# Mutations in a minibinder against a TauD/TfdA-like domain-containing protein

The target was a TauD/TfdA-like domain-containing protein from Gammaproteobacteria.

Target sequence: MLFSAYTEESLSGIGHVVQDIEQVNKYTDGLRERISGLFKSAESRFGVSFSVPSGSYFQIEGPFGLVRANLVYANEGNGTFGRVVLRKHTLDEQGREAWPEIWAFRILKDGDILMGDNGPRLHNSGNTPDEHRNVATQPLVESIVLSAMKPR

Starting binder sequence: SEPELFREWAESFIALIEDPEYSPEERAEYAEYARRVLDEDPDVPRRVEEGSDRTREAYRRLRRLIDQ

Predicted complex (target, then binder):
């Protein structure tokens, strides 16, 4: 017999997950638009194109090849967050297509960005001025491309 | 180019570390993260060596900030 199957905390936790996802989603389109803008303004310098294919958060292509970003939701003890997982198209030893994860970042429910899974936190919340959101997004975009360029 | 992108990355972190709109604690976190990248990424020495004078200057300035 498991007394914890239907606790008030369990039911409250379900409500928190949905609310947290809704909060994260307030920021996902705006962040993608800023990322897109930074890639388009830098396209000739880096040789990187940006697109949003169906079913993905975004995609980039450059001399390194093709990288897709997918947004998933996850929970760790302090709440639910968006996790953007970058996967690079490659071939395995048998010549079959593979999409290893190369990097990730997080979109928190207040809108801030977590570099990698551990930080630091970049300001992008609702109270963050647009010019600071652009300053914060620049190292994110640079980290994405530098990750894509690393030998695998 | 890859050294030019690394220079831009370094300058972006300098801007974060020096931005007074961030708390001292937040700026220290940016410096610690940058330090880890510079120390642990095996591509950094090559990017610095192959980069322009501006890339090497950005690298040295970032190192100075990190070491404070």
């Amino acid at each position: 017999m498991l007394f914890s199957a239907y606790t008030e905390e369990s039911l409250s936790g379900i409500g928190h997950v949905v609310q947290d996802i809704e909060q994260v989603n307030k920021y996902t389109d705006g962040l993608r638009e800023r990322i897109s803008g930074l890639f388009k303004s830098a396209e000739s310098r880096f040789g990187v194109s940006f697109s949003v294919p169906s079913g993905s958060y975004f995609q980039i292509e450059g001399p390194f090849g093709l990288v897709r970003a997918n947004l998933v939701y996850a929970n760790e003890g302090n709440g639910t967050f968006g996790r953007v997982v970058l996967r690079k198209h490659t071939l395995d030893e048998q010549g079959r297509e593979a999409w290893p994860e190369i990097w990730a970042f997080r979109i928190l429910k207040d809108g801030d960005i977590l570099m990698g899974d551990n930080g630091p936190r970049l300001h992008n919340s609702g109270n963050t001025p647009d010019e600071h959101r652009n300053v914060a997004t620049q190292p994110l975009v640079e980290s994405i491309v530098l990750s894509a360029m690393k030998p695998r | 180019s890859e050294p030019e992108l690394f220079r831009e990355w370094a300058e972006s972190f300098i801007a974060l570390i020096e931005d007074p709109e961030y708390s001292p604690e937040e700026r220290a976190e940016y410096a610690e993260y940058a330090r880890r990248v510079l120390d642990e990424d095996p591509d950094v020495p090559r990017r610095v060596e192959e980069g322009s004078d501006r890339t090497r200057e950005a690298y040295r300035r970032l190192r100075r900030l990190i070491d404070q």

All structures were predicted, and every binding outcome was computed from them rather than measured.

## Polar contacts and the region around target Pro139

The first step, E8Y+Y30Q, was predicted to destabilize the complex severely relative to the starting design. Glu8, in the binder's first helix, had formed a salt bridge with target Arg45 and rested against Phe46. Tyr30, in the second helix, had covered target Pro120 and Leu122 and hydrogen-bonded to the Arg121 backbone. The mutant could not be placed reliably on the target. Losing the charge, the ring or both may have been responsible.

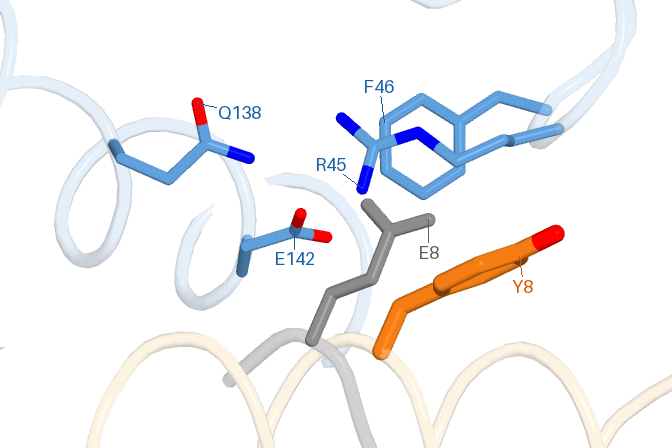
E8Y near target Arg45, Phe46 and Glu142, with the old side chain in gray, the new one in orange and target residues in blue. Each close-up shows one of several predicted models, with close polar atoms joined by dashes; the text goes by what most predictions agree on, which may be fewer bonds.

P42K+D43S, in step 2, was expected to reduce affinity sharply. The binder's loop residue Pro42 had only grazed target Lys150, while Asp43, at the start of the third helix, had formed a salt bridge with it. No dependable binding mode emerged for the mutant. Removing an acid and adding a base beside a lysine was plausibly unfavorable, although the two effects were not separated.

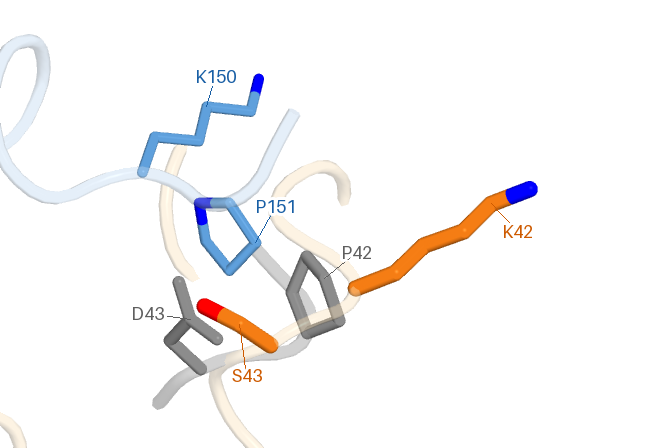
P42K+D43S beside target Lys150 and Pro151.

Step 3 introduced F13M, which was predicted to destabilize the complex. Both side chains reached target Pro139 from the binder's first helix, so the contact partner did not explain the difference. A flat, rigid ring may have fitted the proline better than a flexible methionine.

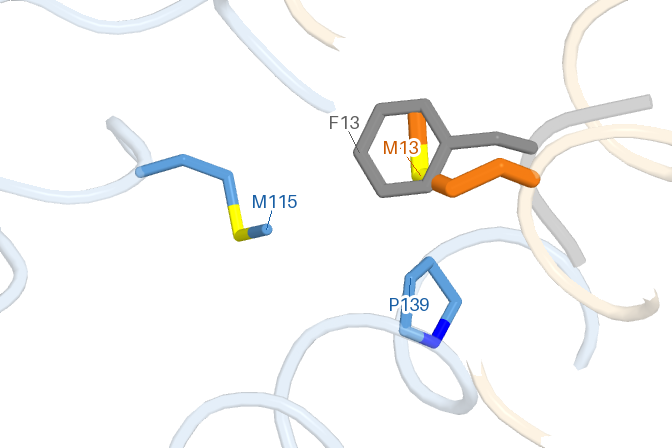
F13M with target Met115 and Pro139.

## The region around target Leu146

A large reduction in affinity was expected from R47D in step 4. Arg47, in the binder's third helix, had made marginal contact with target Leu146, and the aspartate made no lasting contact. Elsewhere, binder Trp9 lost its hydrogen bond to target Ser143, while binder Glu8 gained packing against Arg45. The effect may have been indirect, since aspartate is poorly suited to helices and added negative charge near the binder's Asp41 and Asp43.

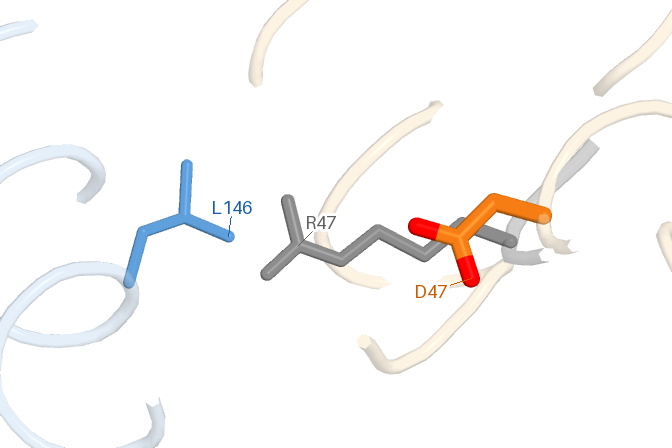
R47D near target Leu146.

In step 5, R47I was expected to enhance affinity. Isoleucine had no persistent contact with the target either, so direct contacts did not account for the gain, and losing the arginine could not alone explain step 4. A nonpolar side chain may have supported the binder's fold near target Leu146 better than either charged residue. R47I was carried forward in the best design so far.

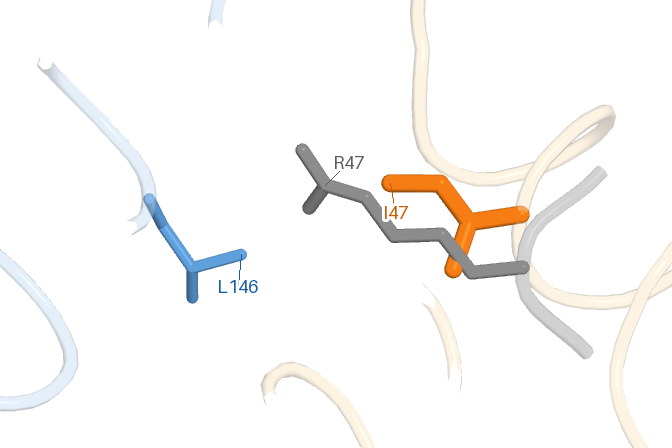
R47I near target Leu146.

## The target strand around Pro120 and the loop at His123

Y30W, tried in step 6, was predicted to destabilize the complex relative to the best design so far. Like the binder's tyrosine, tryptophan lay against target Pro120 and hydrogen-bonded to the Arg121 backbone, but it no longer reached Leu122. The larger double ring probably fitted this stretch of strand less well.

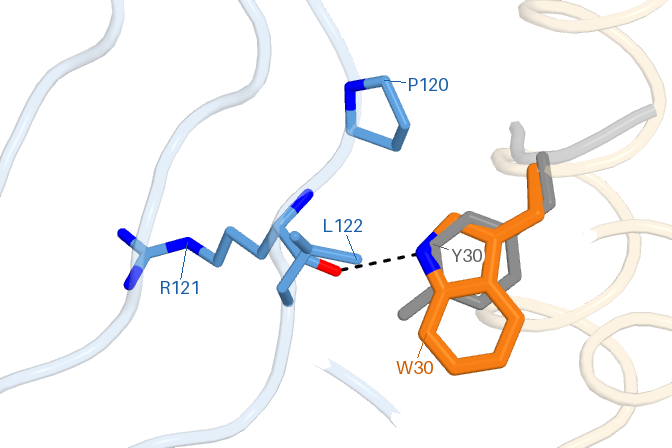
Y30W against target Pro120, Arg121 and Leu122.

Step 7 made the mutation Y33A, and affinity was expected to fall steeply. From the binder's second helix, Tyr33 had spread across target Met115, Gly119 and Pro120. With alanine, the position of the binder became uncertain. Glycine and proline offer a surface that a flat ring can approach closely, and a methyl group presumably left it uncovered.

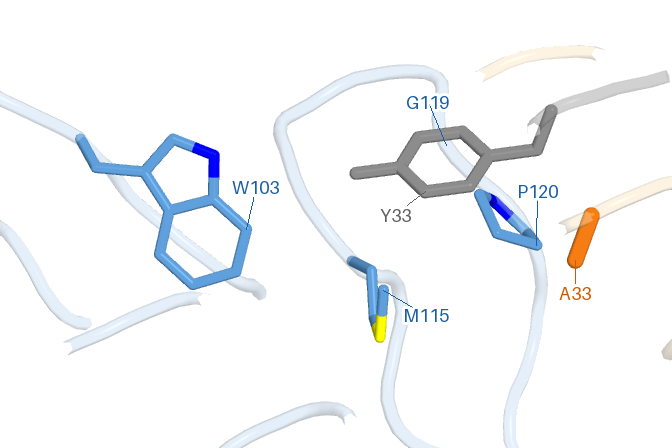
Y33A with target Trp103, Met115, Gly119 and Pro120.

The pair E2R+E21Y, in step 8, was predicted to stabilize the complex greatly. In the binder's first helix, Arg2 kept the contact that glutamate had made with target Met149 and extended to Pro151, despite lying near the like charge of Lys150. In the following binder loop, Glu21 had touched only target His132, whereas Tyr21 nestled against His123, Pro129 and His132 and hydrogen-bonded to His123.

A ring bearing a hydroxyl is a reasonable match for histidines and proline, but neither mutation was tested alone, so the gain belonged to the pair. Both were retained in the best design so far.

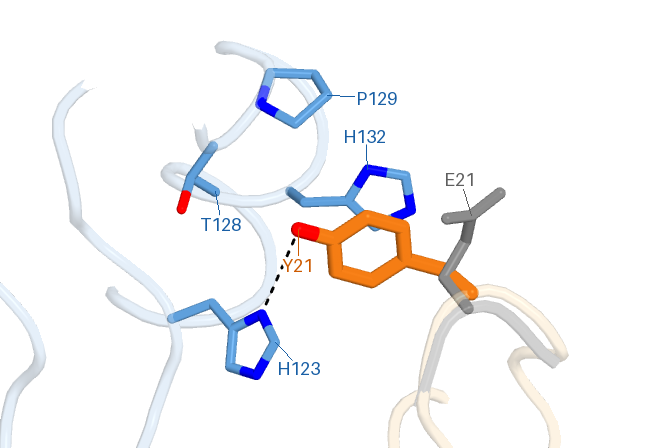
E21Y among target His123, Thr128, Pro129 and His132.

## The nonpolar face of the binder's first helix

F6R, in step 9, was expected to reduce affinity substantially. Binder Phe6 had only brushed target Leu146, and arginine made fuller contact with it. However, binder Arg2 moved away from target Lys150 and Pro151, and binder Glu8 lost its packing against Glu142. A charged group next to a leucine was probably a poor match, and the phenylalanine may also have supported the binder's own core.

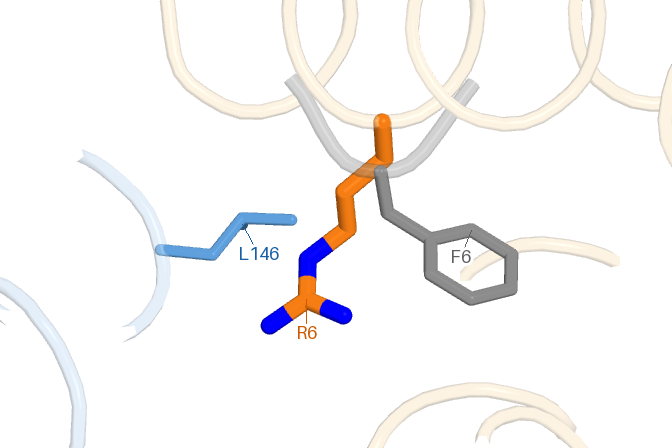
F6R beside target Leu146.

With L5V in step 10, the complex was predicted to become more stable. Binder Leu5 had contacted target Phe46, Glu142, Val145, Leu146 and Met149. Valine kept all of the nonpolar partners and withdrew from Glu142. The shorter side chain may have filled this patch without crowding the charged residue at its edge. L5V was incorporated into the best design so far.

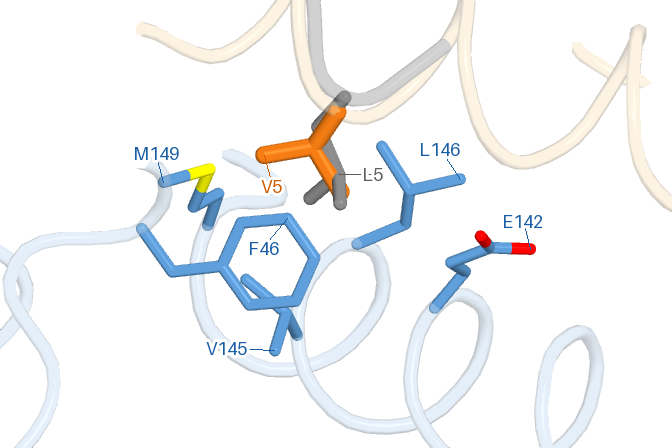
L5V with target Phe46, Glu142, Val145, Leu146 and Met149.

## The interface edge near target Asn118 and Pro120

Step 11, E29H, was expected to leave affinity essentially unchanged. In the binder's second helix, histidine settled against target Pro120, which the glutamate had scarcely reached. Binder Tyr30 and Tyr33 already covered this proline, so further contact may have added little. The mutation was not kept.

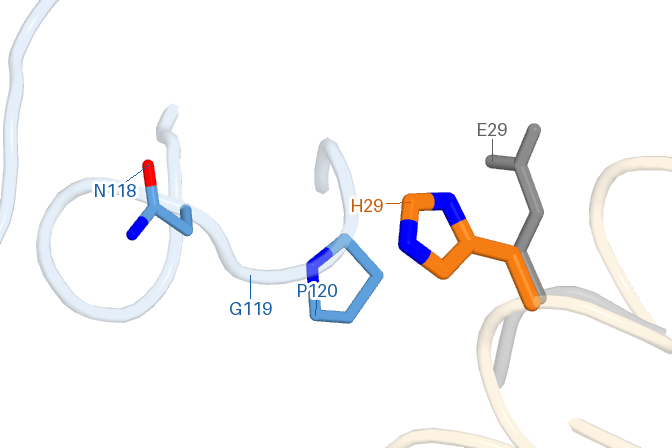
E29H near target Asn118, Gly119 and Pro120.

For R36N in step 12, no appreciable change in stability was predicted. Arg36, further along the same binder helix, had been in faint contact with target Asn118, and asparagine had no consistent partner. Binder Asp41 also lost its salt bridge to target Lys150, suggesting that this bridge was dispensable while binder Asp43 remained. Arg36 was retained.

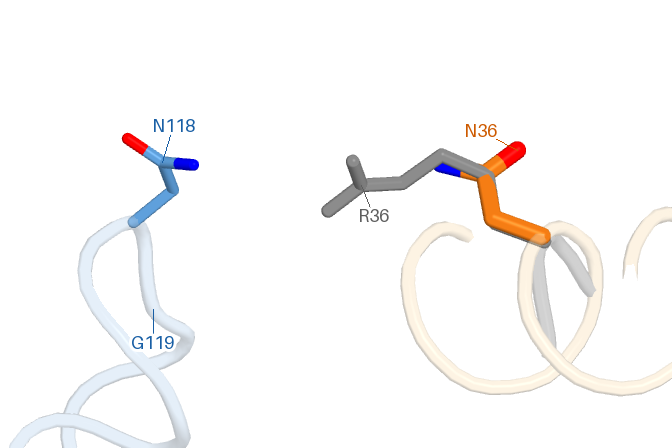
R36N near target Asn118 and Gly119.

## Binder helices 1 and 2 and the loop between them

In step 13, S12F+Y30F was predicted to destabilize the complex markedly. Binder Ser12 had sat against target Pro139 and hydrogen-bonded to Glu142; phenylalanine lost both interactions and leaned on Gln138 instead. Binder Tyr30, which by then no longer contacted target Leu122, had touched Pro120 and bonded to the Arg121 backbone. Phe30 gave up that bond and contacted Pro120 and Leu122. Either lost hydrogen bond, or the added bulk at position 12, could have contributed.

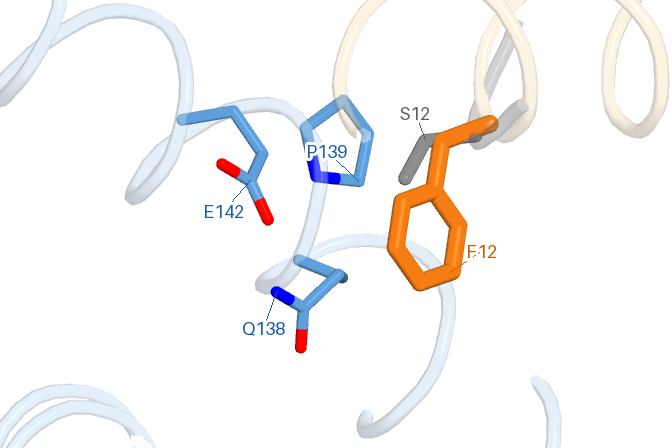
S12F with target Gln138, Pro139 and Glu142.

S1L+Y22L followed in step 14 and was expected to reduce affinity considerably. At the binder's N terminus, serine had lightly touched target Arg45 and Met149, while leucine engaged Phe46, Pro63 and Met149. In the binder loop, Leu22 kept only a trace of the tyrosine's contact with target His123, and neighboring Tyr21 lost its hydrogen bond to that histidine.

Binder Ser12 also gained contact with target Gln138, and binder Leu16 with Val135 and Ala136. These additions evidently did not compensate, perhaps because the ring at position 22 mattered more, although neither mutation was isolated.

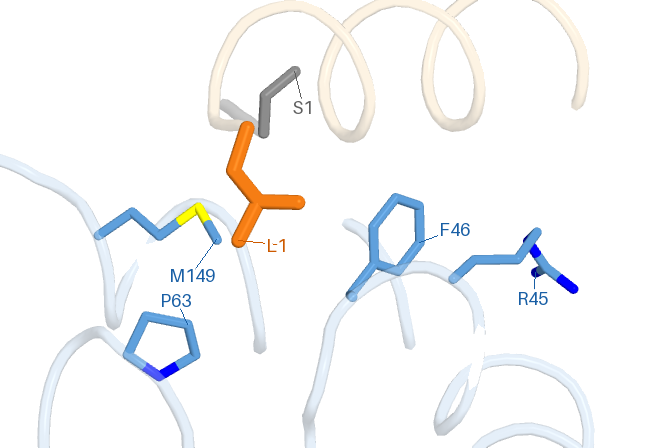
S1L near target Arg45, Phe46, Pro63 and Met149.

Y22R alone, in step 15, was predicted to destabilize the complex. Arginine replaced the tyrosine's packing against target His123 with a hydrogen bond to the His132 backbone, and binder Tyr21 lost both its packing and its hydrogen bond with His123. Binder Leu16, Glu26 and Glu29 gained contacts with target Val135, His123 and Pro120, respectively. With neither loop residue presenting a ring to His123, these gains were apparently insufficient.

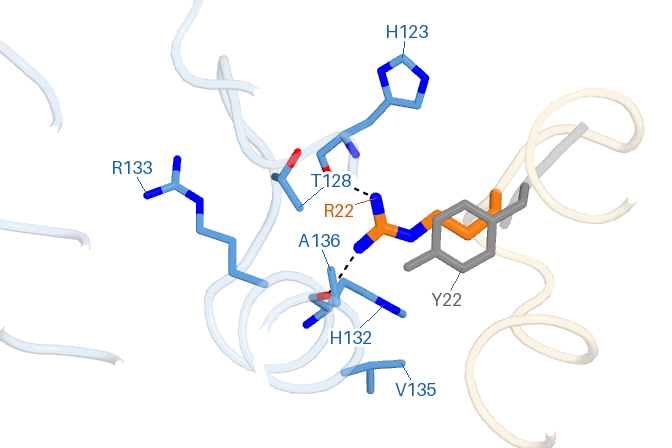
Y22R with target His123, His132, Val135 and Ala136.

Affinity was expected to stay about the same with Y22F in step 16. Phenylalanine preserved the contact with target His123 and added His132, while binder Ser12 reached Gln138 and binder Leu16 reached Val135 and Ala136. Binder Tyr21 again detached from His123, so that loss alone was unlikely to explain the previous two outcomes. Together, the variants suggested that position 22 needed an aromatic ring but not a hydroxyl. Tyr22 stayed in place.

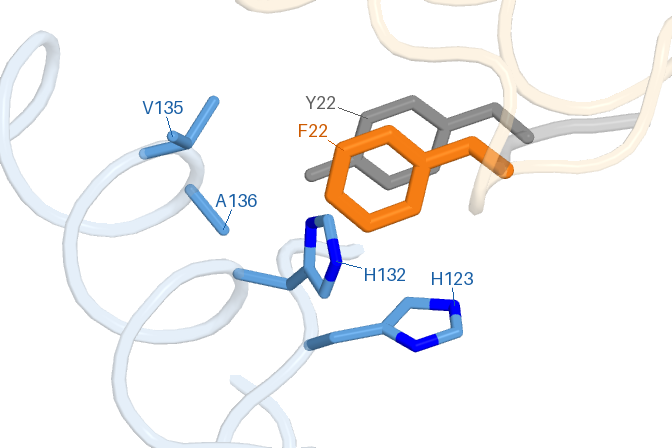
Y22F with target His123, His132, Val135 and Ala136.

Step 17 tested Y30F alone, which was predicted to have little effect on stability and was not kept. Phenylalanine maintained contact with target Pro120 and traded the Arg121 backbone hydrogen bond for packing against Leu122. Binder Leu16 gained contacts with target Leu122 and Pro139, and binder Tyr22 bonded to the His123 backbone. Ring size and shape therefore seemed more important than the hydroxyl. This result also implicated S12F in the large loss of step 13, at least in combination with Phe30.

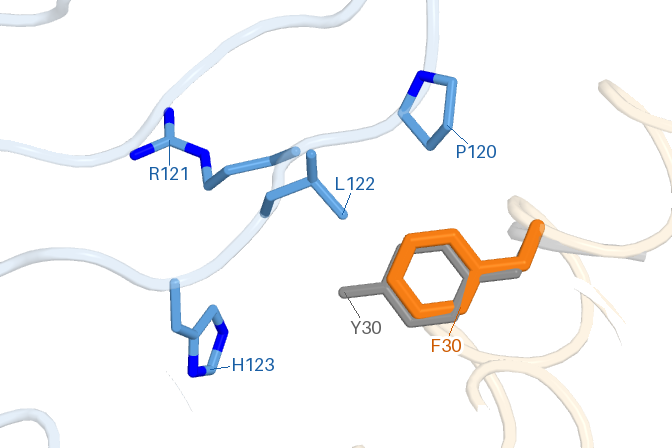
Y30F against target Pro120, Arg121, Leu122 and His123.

## The resulting interface

The best design overall was the one obtained in step 10, carrying E2R+L5V+E21Y+R47I. Its interface was modelled with confidence, and it was expected to have much higher affinity than the starting design.

Final binder sequence: SRPEVFREWAESFIALIEDPYYSPEERAEYAEYARRVLDEDPDVPRIVEEGSDRTREAYRRLRRLIDQ

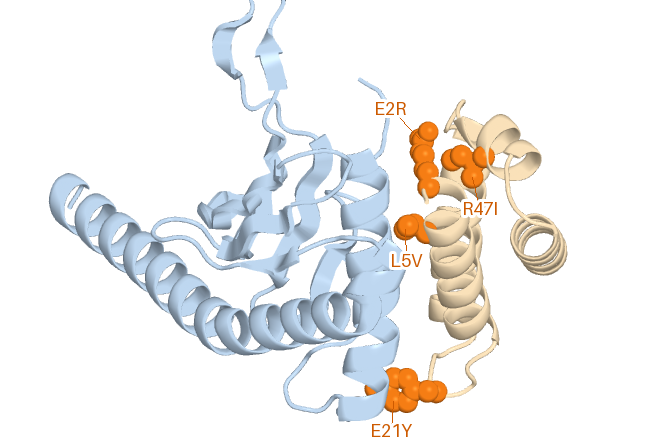
The whole final complex, with the target in pale blue, the binder in pale orange and the side chains that differ from the start as orange spheres.

## What the predictions favored at this site

The predictions favored aromatic binder residues along the target's strand and adjoining loop: tyrosine at position 33 over Met115, Gly119 and Pro120, and tyrosine or phenylalanine at positions 30 and 22, against Pro120 and His123, respectively. Tyr21, among target His123, Pro129 and His132, was favored together with Arg2 near target Met149 and Pro151.

Along the target helix, the preferred binder residues were a compact valine at position 5 and phenylalanines at 6 and 13, with isoleucine at 47 apparently acting indirectly. Position 12 seemed to need a small polar side chain beside target Pro139 and Glu142. The acids at binder positions 8 and 43, paired with target Arg45 and Lys150, appeared worth preserving, although each was changed only in a double mutant. Binder Trp9 and Glu26 contacted the target but were never varied.

The predictions argued against removing the rings at binder positions 6, 13, 22 and 33, adding bulk at 12 or 30, and placing aspartate at 47. The mutations tried at peripheral positions 29 and 36 made little difference, and extra contacts alone were a poor guide to predicted affinity.